User: A phenylalanine sits in an aspartate-rich loop of this target, a DUF1425 domain-containing protein from candidate division Zixibacteria. How does a nanobody engage it?

Target: MIFITFILNSACMFTATQVKRTPIELTHPVVYKELSLKPQVGVLKTEDDIVNGLLQAKVILKNMVNWTVNCEVKVKFRDKDGFDLEDPWGWFPLTLESSELKTFTRIAPSPEAVNYTVIIQKASIDR

Starting nanobody: EVQLVESGGGVVQPGGSLRLSCVASRIPISLIQMAWYRQTPGNQRDWLATISSIGKASYADSVKGRFTVSRDNAKNTVYLQMNSLRPEDTALYYCRDFYFDYWGQGTLVTVSS

Here is the predicted structure of the unmutated complex.
């Protein structure tokens, strides 16, 4: 009984969930074209996967304000030397209602991709 | 607005050197790939050099060994050091942002005796 409280240091229930997330979030920069978007649209986390030998970026975005935010999102995949790979899709328009969470997903254009940057800008009508 | 402003162009004799600067505003170049291009009248823009998001450089064969791309993150500036300049290097030189697809207005380099 006493060991359960002390063995909460055996954070085995928390350790497993924390280990999976830390390294990946630190390697995926987020760049805003308009710095005014940064307090409005947050990237809460990114999750990487391999789909048919290609890197998949799963980006979880949140509207951090209490009004609707319209933005455009892109993922720029990079090779091991940090050079950009061409993205055939371009900008994806995204509408976030108050406090909404949305997942944005992109698959790399080629197997050379090992990393990416999330890029966010104002919706075209707001530019 | 995001702006890219090139400078450092001018008139120089063959064999001379110039350093071009590209100052970026409202976009942090420390996290993005940047490149230099040049254009002669009547032709498309030619790629010259790219600096990757982690500082690795790649060059077109026509300028390899003569040109060096670099950046100064504290000044939000990308440089193109051009040595051993030739008359065929006469062109309008542009920097390019690959994340938001911005170009500068260009800086003119003239190599003539």
């Amino acid at each position: 009984m006493i060991f359960i409280t002390f063995i909460l240091n055996s954070a085995c229930m928390f350790t497993a969930t924390q280990v999976k997330r830390t390294p990946i979030e630190l390697t995926h920069p987020v760049v805003y074209k308009e710095l005014s978007l940064k307090p409005q649209v947050g990237v809460l986390k990114t999750e990487d996967d391999i789909v048919n030998g290609l890197l998949q970026a799963k980006v979880i975005l949140k509207n951090m304000v209490n009004w609707t935010v319209n933005c455009e999102v892109k993922v720029k995949f990079r090779d091991k030397d940090g050079f950009d790979l061409e993205d055939p899709w371009g900008w994806f328009p995204l509408t976030l209602e108050s406090s909404e969470l949305k997942t944005f997903t992109r698959i790399a254009p080629s197997p050379e991709a090992v990393n990416y940057t999330v890029i966010i800008q104002k919706a075209s009508i707001d530019r | 607005e995001v702006q890219l402003v090139e400078s450092g162009g001018g008139v120089v004799q063959p064999g001379g050197s110039l350093r071009l600067s590209c100052v970026a505003s409202r976009i942090p170049i420390s996290l993005i790939q940047m490149a230099w291009y040049r254009q002669t009248p009547g032709n498309q823009r030619d790629w010259l050099a790219t600096i990757s998001s982690i500082g690795k450089a790649s060059y077109a064969d026509s300028v390899k060994g003569r040109f060096t791309v670099s950046r100064d993150n504290a000044k939000n500036t990308v440089y193109l050091q051009m040595n051993s300049l030739r008359p065929e290097d006469t062109a309008l030189y542009y920097c390019r942002d690959f994340y938001f697809d911005y170009w500068g207005q260009g800086t003119l380099v003239t190599v003539s005796s």

Reply: The structures and binding effects here are all computed, not measured. With each chain numbered sequentially, the binder's CDR2 and CDR1 Gln33 grip the target's Asp81–Asp84 loop, including that phenylalanine, Phe83. CDR3 covers target Val31, Lys33, Lys76 and Ile119.

User: Does the binder mutation set p.Pro28Tyr/p.Gln33Leu/p.Thr50Met/p.Ser52Lys leave binding unchanged?

Reply: No, predicted binding drops sharply, with no reliable pose. Binder Gln33 and Ser52 hydrogen-bond to the target loop's backbone, and their replacements probably cannot, though no single mutation is isolated.

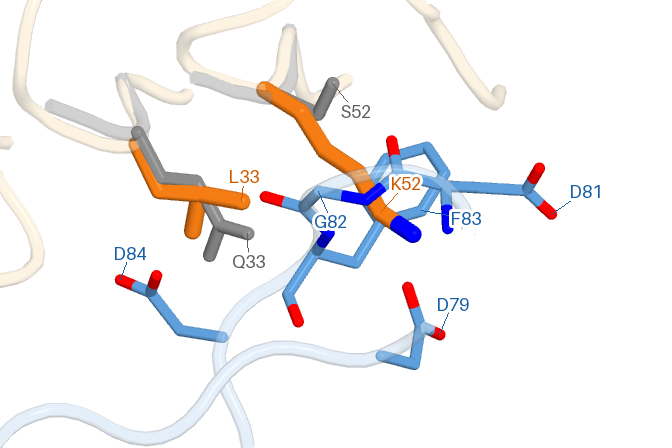
The p.Gln33Leu/p.Ser52Lys changes, overlaid on the earlier pose near target Asp81–Asp84, with old side chains gray, new ones orange and target residues blue. Only one of the repeated predictions is pictured each time, with dashes for its possible hydrogen bonds; the text counts only contacts that most of the models share.

User: How does p.Ser52Lys/p.Ser53Gln/p.Phe98Trp/p.Tyr102Glu change affinity?

Reply: It probably lowers it greatly, and docking is again uncertain. The small CDR2 serines hydrogen-bond to target Arg78, Asp81 and Gly82, where longer side chains may fit poorly. Both rounds share Lys52, making it a suspect.

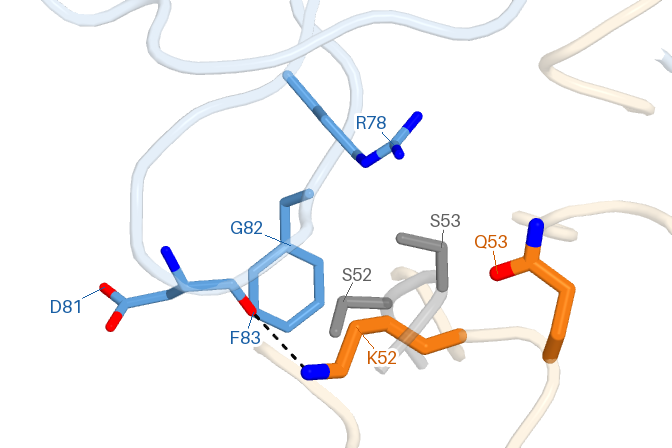
The p.Ser52Lys/p.Ser53Gln changes near target Arg78 and Asp81–Phe83.

User: Categorise p.Tyr99Leu: affinity-enhancing, affinity-reducing or affinity-neutral.

Reply: Affinity-enhancing in the prediction, so it becomes the baseline. This CDR3 tyrosine rests against target Lys76, Thr117 and Ile119, while leucine meets Val31 and Ile119. A compact hydrocarbon may suit those aliphatic strand residues better.

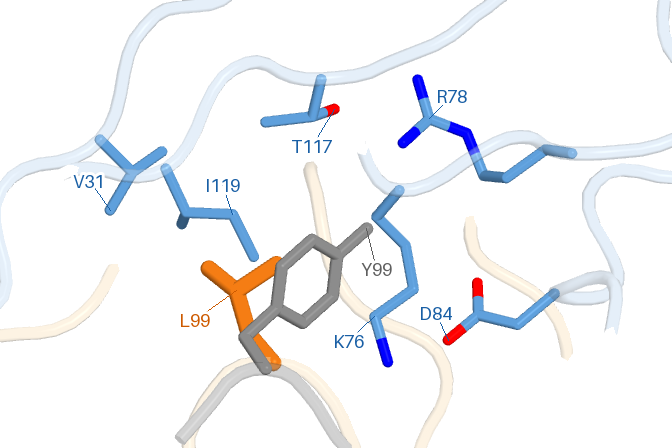
The p.Tyr99Leu change among target Val31, Lys76, Thr117 and Ile119.

User: Is p.Phe100Leu deleterious to binding?

Reply: No, it is predicted to be neutral, and the baseline stays. Leucine keeps target Val31 and Lys33 but gives up Tyr32, Trp91 and Ile119, so the ring's extra reach seems dispensable.

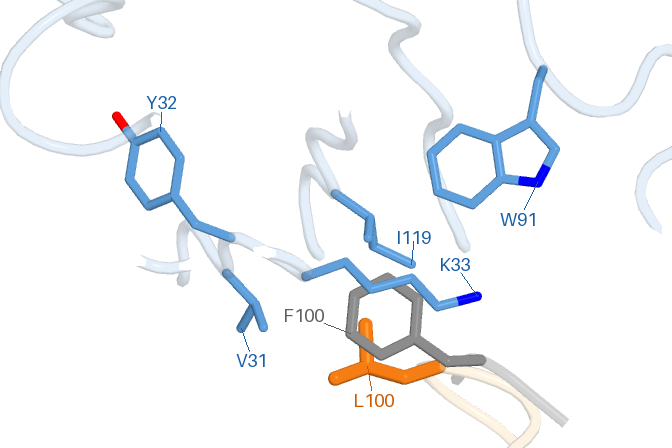
The p.Phe100Leu change beside target Val31–Lys33, Trp91 and Ile119.

User: Is p.Thr50Ile/p.Ser58Leu/p.Leu99Arg/p.Phe100Val tolerated without loss of affinity?

Reply: No, much predicted affinity is lost, and no dependable pose emerges. Arg99 would bring charge to the greasy patch at target Val31 and Ile119, near positive Lys76. The two CDR2 mutations beside target Phe83, or Val100, could also contribute.

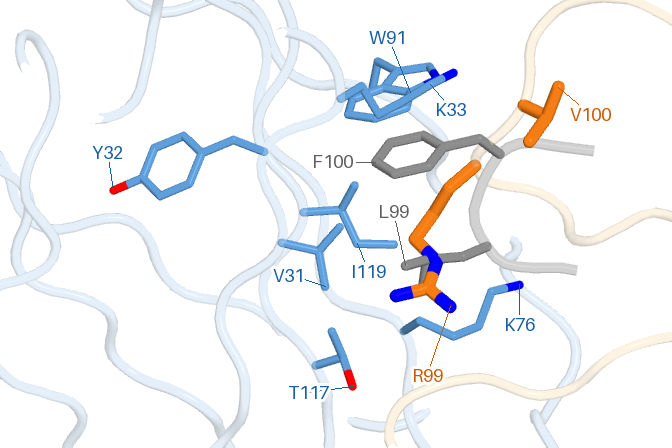
The p.Leu99Arg/p.Phe100Val changes near target Val31, Lys76 and Ile119.

User: Does p.Ser58Lys leave binding unchanged?

Reply: No, predicted binding goes up, and the mutation is kept. This CDR2 serine only grazes target Phe83, whereas lysine lies against it, plausibly using its long hydrocarbon stem. Binder Lys56 also regains a salt bridge to target Asp81.

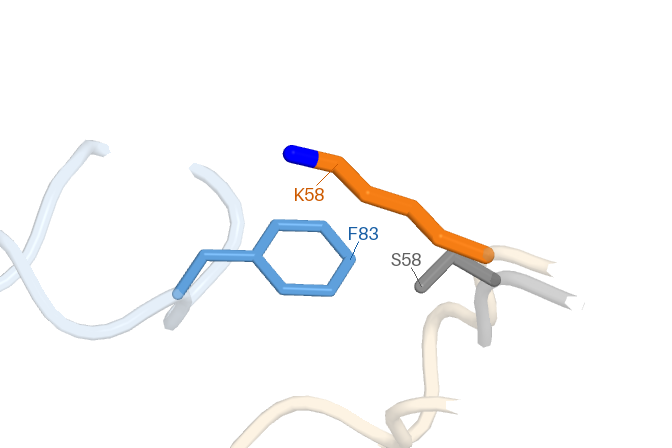
The p.Ser58Lys change beside target Phe83.

User: How does p.Tyr102Thr change affinity?

Reply: It probably leaves it unchanged, so Tyr102 stays. Threonine loses the hydrogen bond and packing with target Lys33, but neighbouring CDR3 residues gain contacts that may compensate.

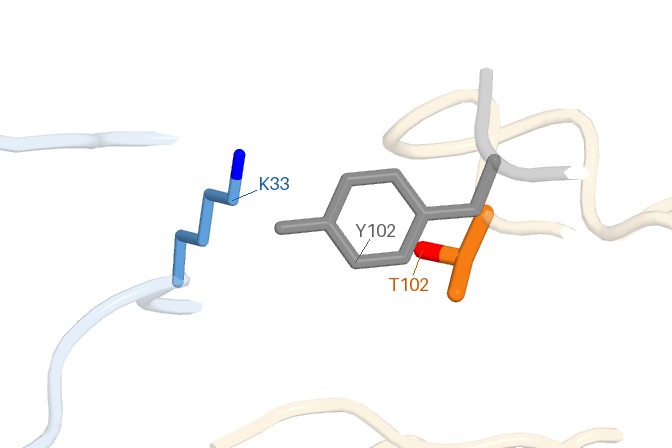
The p.Tyr102Thr change beside target Lys33.

User: Where does p.Leu31Tyr fall: enhancing, reducing or neutral?

Reply: Affinity-neutral as modelled, and not adopted. Either CDR1 side chain leans on target Pro29, so the larger ring finds no new partner.

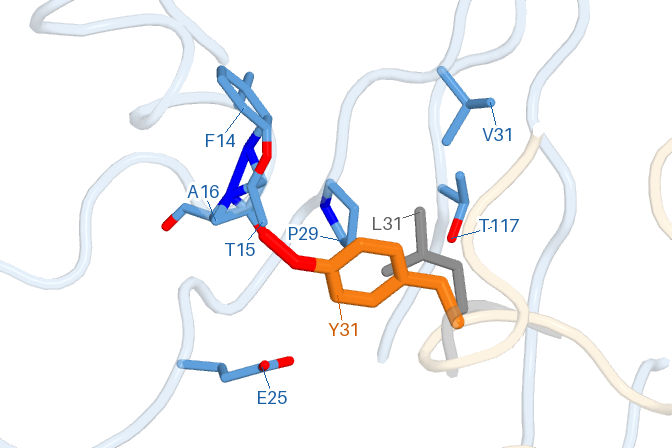
The p.Leu31Tyr change near target Pro29 and Val31, with the old binder overlaid on the new pose.

User: Is p.Ile54Leu deleterious?

Reply: No, it is computed to be neutral, leaving the baseline alone. Leucine adds target Gly82 to this CDR2 position's contact with Asp81, but neither isomer's side chain can hydrogen-bond to that polar loop.

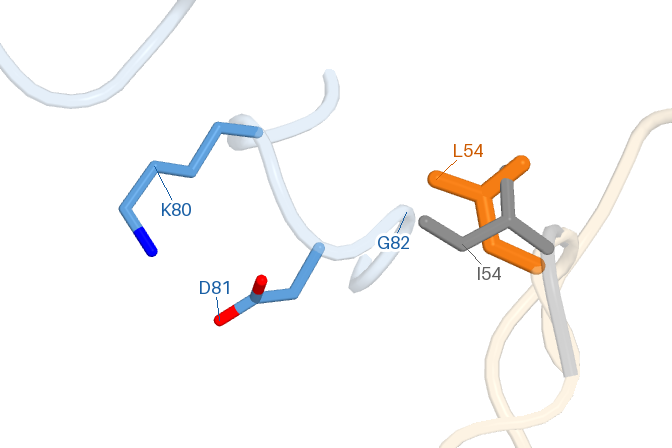
The p.Ile54Leu change against target Lys80–Gly82.

User: Is p.Leu31Tyr/p.Ala57Thr/p.Phe98Glu/p.Phe100Leu tolerated?

Reply: Yes, with predicted affinity unchanged, so the baseline stands. Position 98 loses its backbone hydrogen bond to target Lys76, and position 100 retains only target Lys33. Binder Leu99 picks up Lys76, perhaps offsetting this.

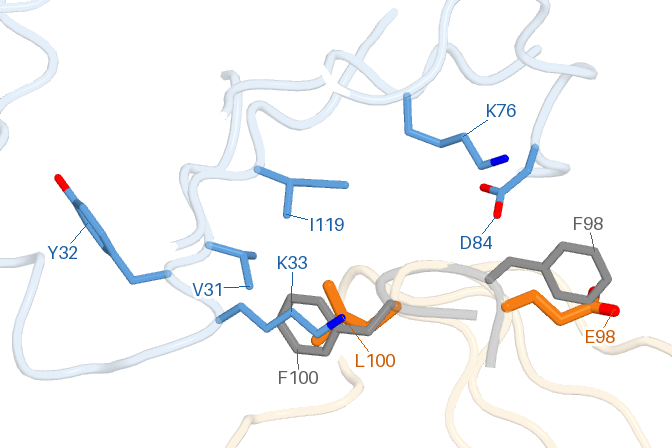
The p.Phe98Glu/p.Phe100Leu changes near target Lys33, Lys76 and Asp84.

User: Does p.Ser53Val/p.Ile54Asn/p.Ala57Thr/p.Phe100Leu leave binding unchanged?

Reply: No, modelled binding goes up, and all four carry forward. Asn54 adds hydrogen bonds to the backbone of target Lys80 and Asp81, which isoleucine's side chain cannot make. Val53 keeps the main-chain bond to target Gly82 and packs against Arg78. Since Thr57 and Leu100 appear in neutral rounds, the 53–54 pair is the likelier cause.

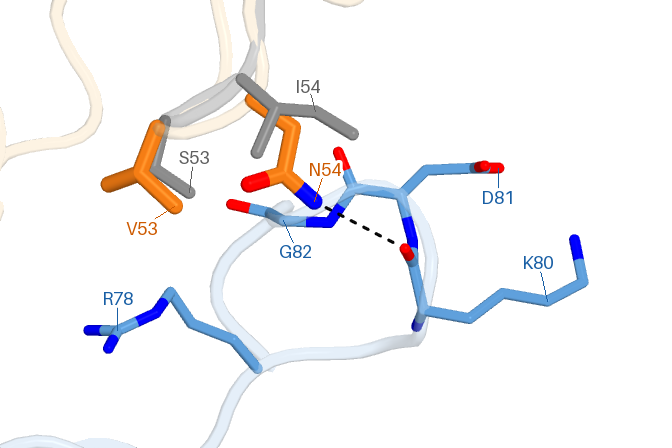
The p.Ser53Val/p.Ile54Asn changes against target Arg78 and Lys80–Gly82.

User: How does p.Gln33His/p.Asn54Gln/p.Lys58Ala/p.Leu100Arg change affinity?

Reply: It probably lowers it steeply, leaving no trustworthy pose. The set alters two binder side chains that hydrogen-bond to the target loop's backbone and removes the lysine covering Phe83. Their individual costs cannot be separated.

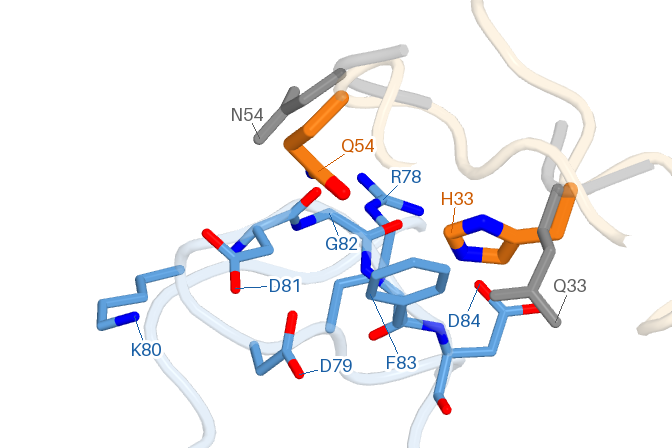
The p.Gln33His/p.Asn54Gln changes, overlaid on the earlier pose along target Arg78–Asp84.

User: Categorise p.Ile32Ser/p.Lys56Arg/p.Phe98Glu/p.Leu100Lys.

Reply: Affinity-enhancing by prediction, and this is the new baseline. Arg56 forms a salt bridge to target Asp81, which Lys56 has lost, while still touching Phe83. Lys100 adds a backbone hydrogen bond to target Lys33. Binder Ser32 and Glu98 only brush the target, and the credit belongs to the set.

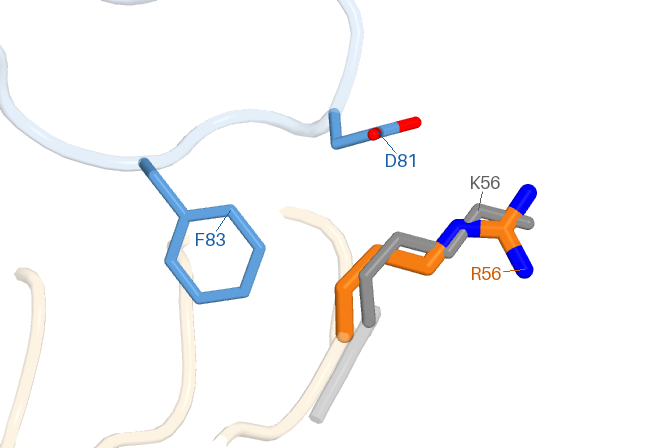
The p.Lys56Arg change beside target Asp81 and Phe83.

User: Is p.Ile27Thr/p.Ser32Arg/p.Arg56Ile/p.Glu98Ala deleterious?

Reply: Yes, strongly so in the prediction. Ile56 still touches target Asp81 and Phe83 but cannot pair with the charge, and Thr27 lets go of target Lys33. Arg32 reaches target Val31 while binder Leu99 loses it, so the damage may be spread out.

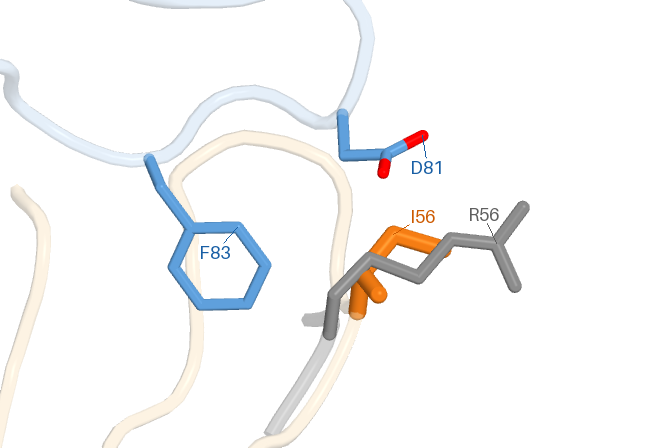
The p.Arg56Ile change beside target Asp81 and Phe83.

User: Is p.Leu31Phe/p.Asn54Gly/p.Glu98Phe/p.Leu99Ile tolerated?

Reply: No, predicted affinity falls heavily. Phe31 and Ile99 keep their predecessors' partners, but Gly54 loses the hydrogen bond to target Asp81 and may loosen CDR2. Binder Asp101 also loses its salt bridge to target Lys74.

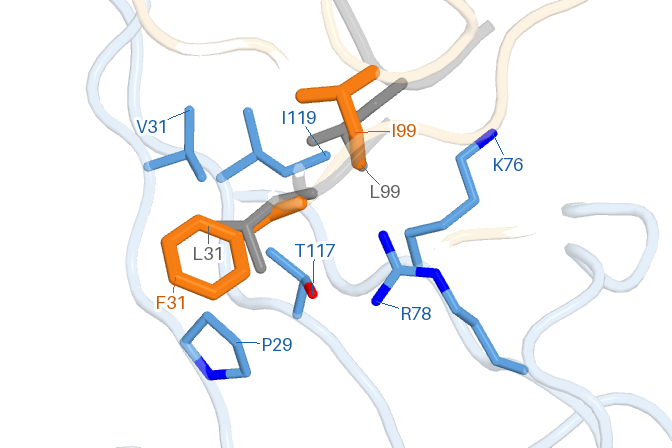
The p.Leu31Phe/p.Leu99Ile changes near target Pro29, Val31 and Ile119.

User: Does p.Ile27Tyr/p.Val53Met/p.Glu98Tyr/p.Asp101Leu leave binding unchanged?

Reply: No, computed binding goes far down. Leu101 cannot form the salt bridge to target Lys74, Tyr27 loses target Lys33, and Met53 no longer packs against target Gly82. Removing two acidic residues near target lysines may also hurt.

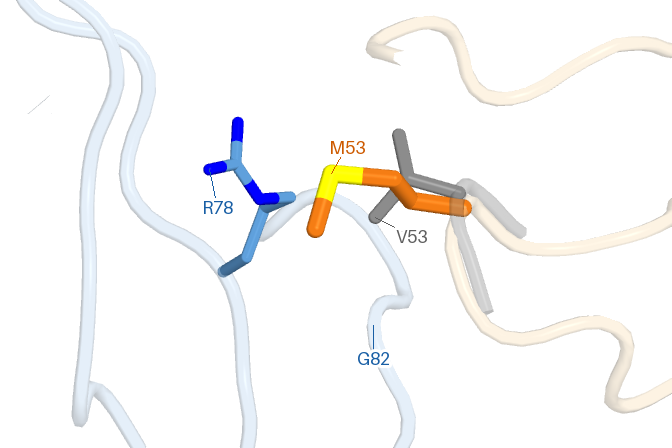
The p.Val53Met change beside target Arg78 and Gly82.

User: How does p.Arg56His change affinity?

Reply: It probably leaves it unchanged, so Arg56 stays. Histidine keeps the packing on target Asp81 and Phe83 without the salt bridge, and the bridge to target Lys74 also disappears. Neither bridge seems essential, so their loss alone is unlikely to explain the earlier drops.

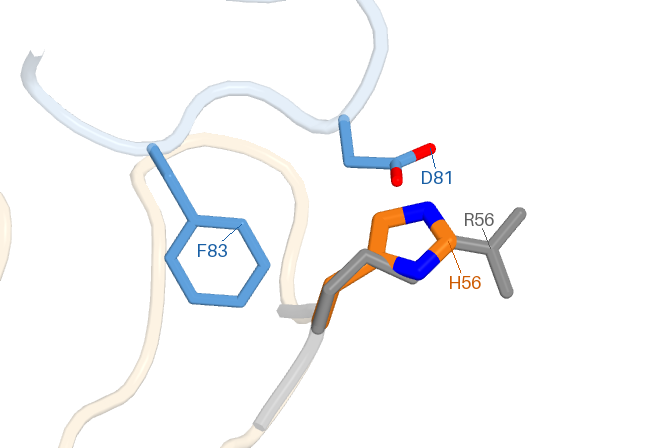
The p.Arg56His change beside target Asp81 and Phe83.

User: Which design comes out best?

Reply: The baseline from round thirteen, which has a confidently modelled interface and is predicted to bind far better than the start.

Final nanobody: EVQLVESGGGVVQPGGSLRLSCVASRIPISLSQMAWYRQTPGNQRDWLATISVNGRTKYADSVKGRFTVSRDNAKNTVYLQMNSLRPEDTALYYCRDELKDYWGQGTLVTVSS

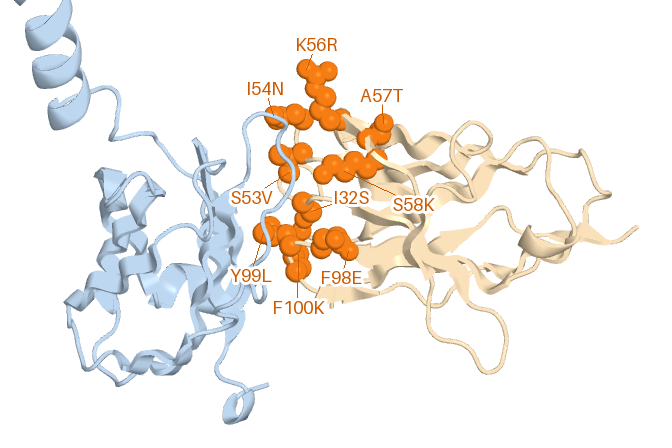
The final complex, with the target pale blue, the binder pale orange and side chains that differ from the start as orange spheres.

User: What does this target want from a binder?

Reply: The predictions favor a close, polar fit to the target's Asp81–Asp84 backbone, supplied by binder Gln33, Ser52 and Asn54, with compact Val53 alongside. Around target Phe83 they favor binder Thr50, the long Lys58, and arginine or histidine at 56.

On the target's strands, they favor binder Leu99 against Val31 and Ile119, with Asp101 facing Lys74. Binder positions 31, 100 and 102 accept some variety.

Bulk at binder position 52, positive charge at 99, glycine at 54 and simultaneous changes to several loop contacts look best avoided, although each of these warnings comes from combined mutations.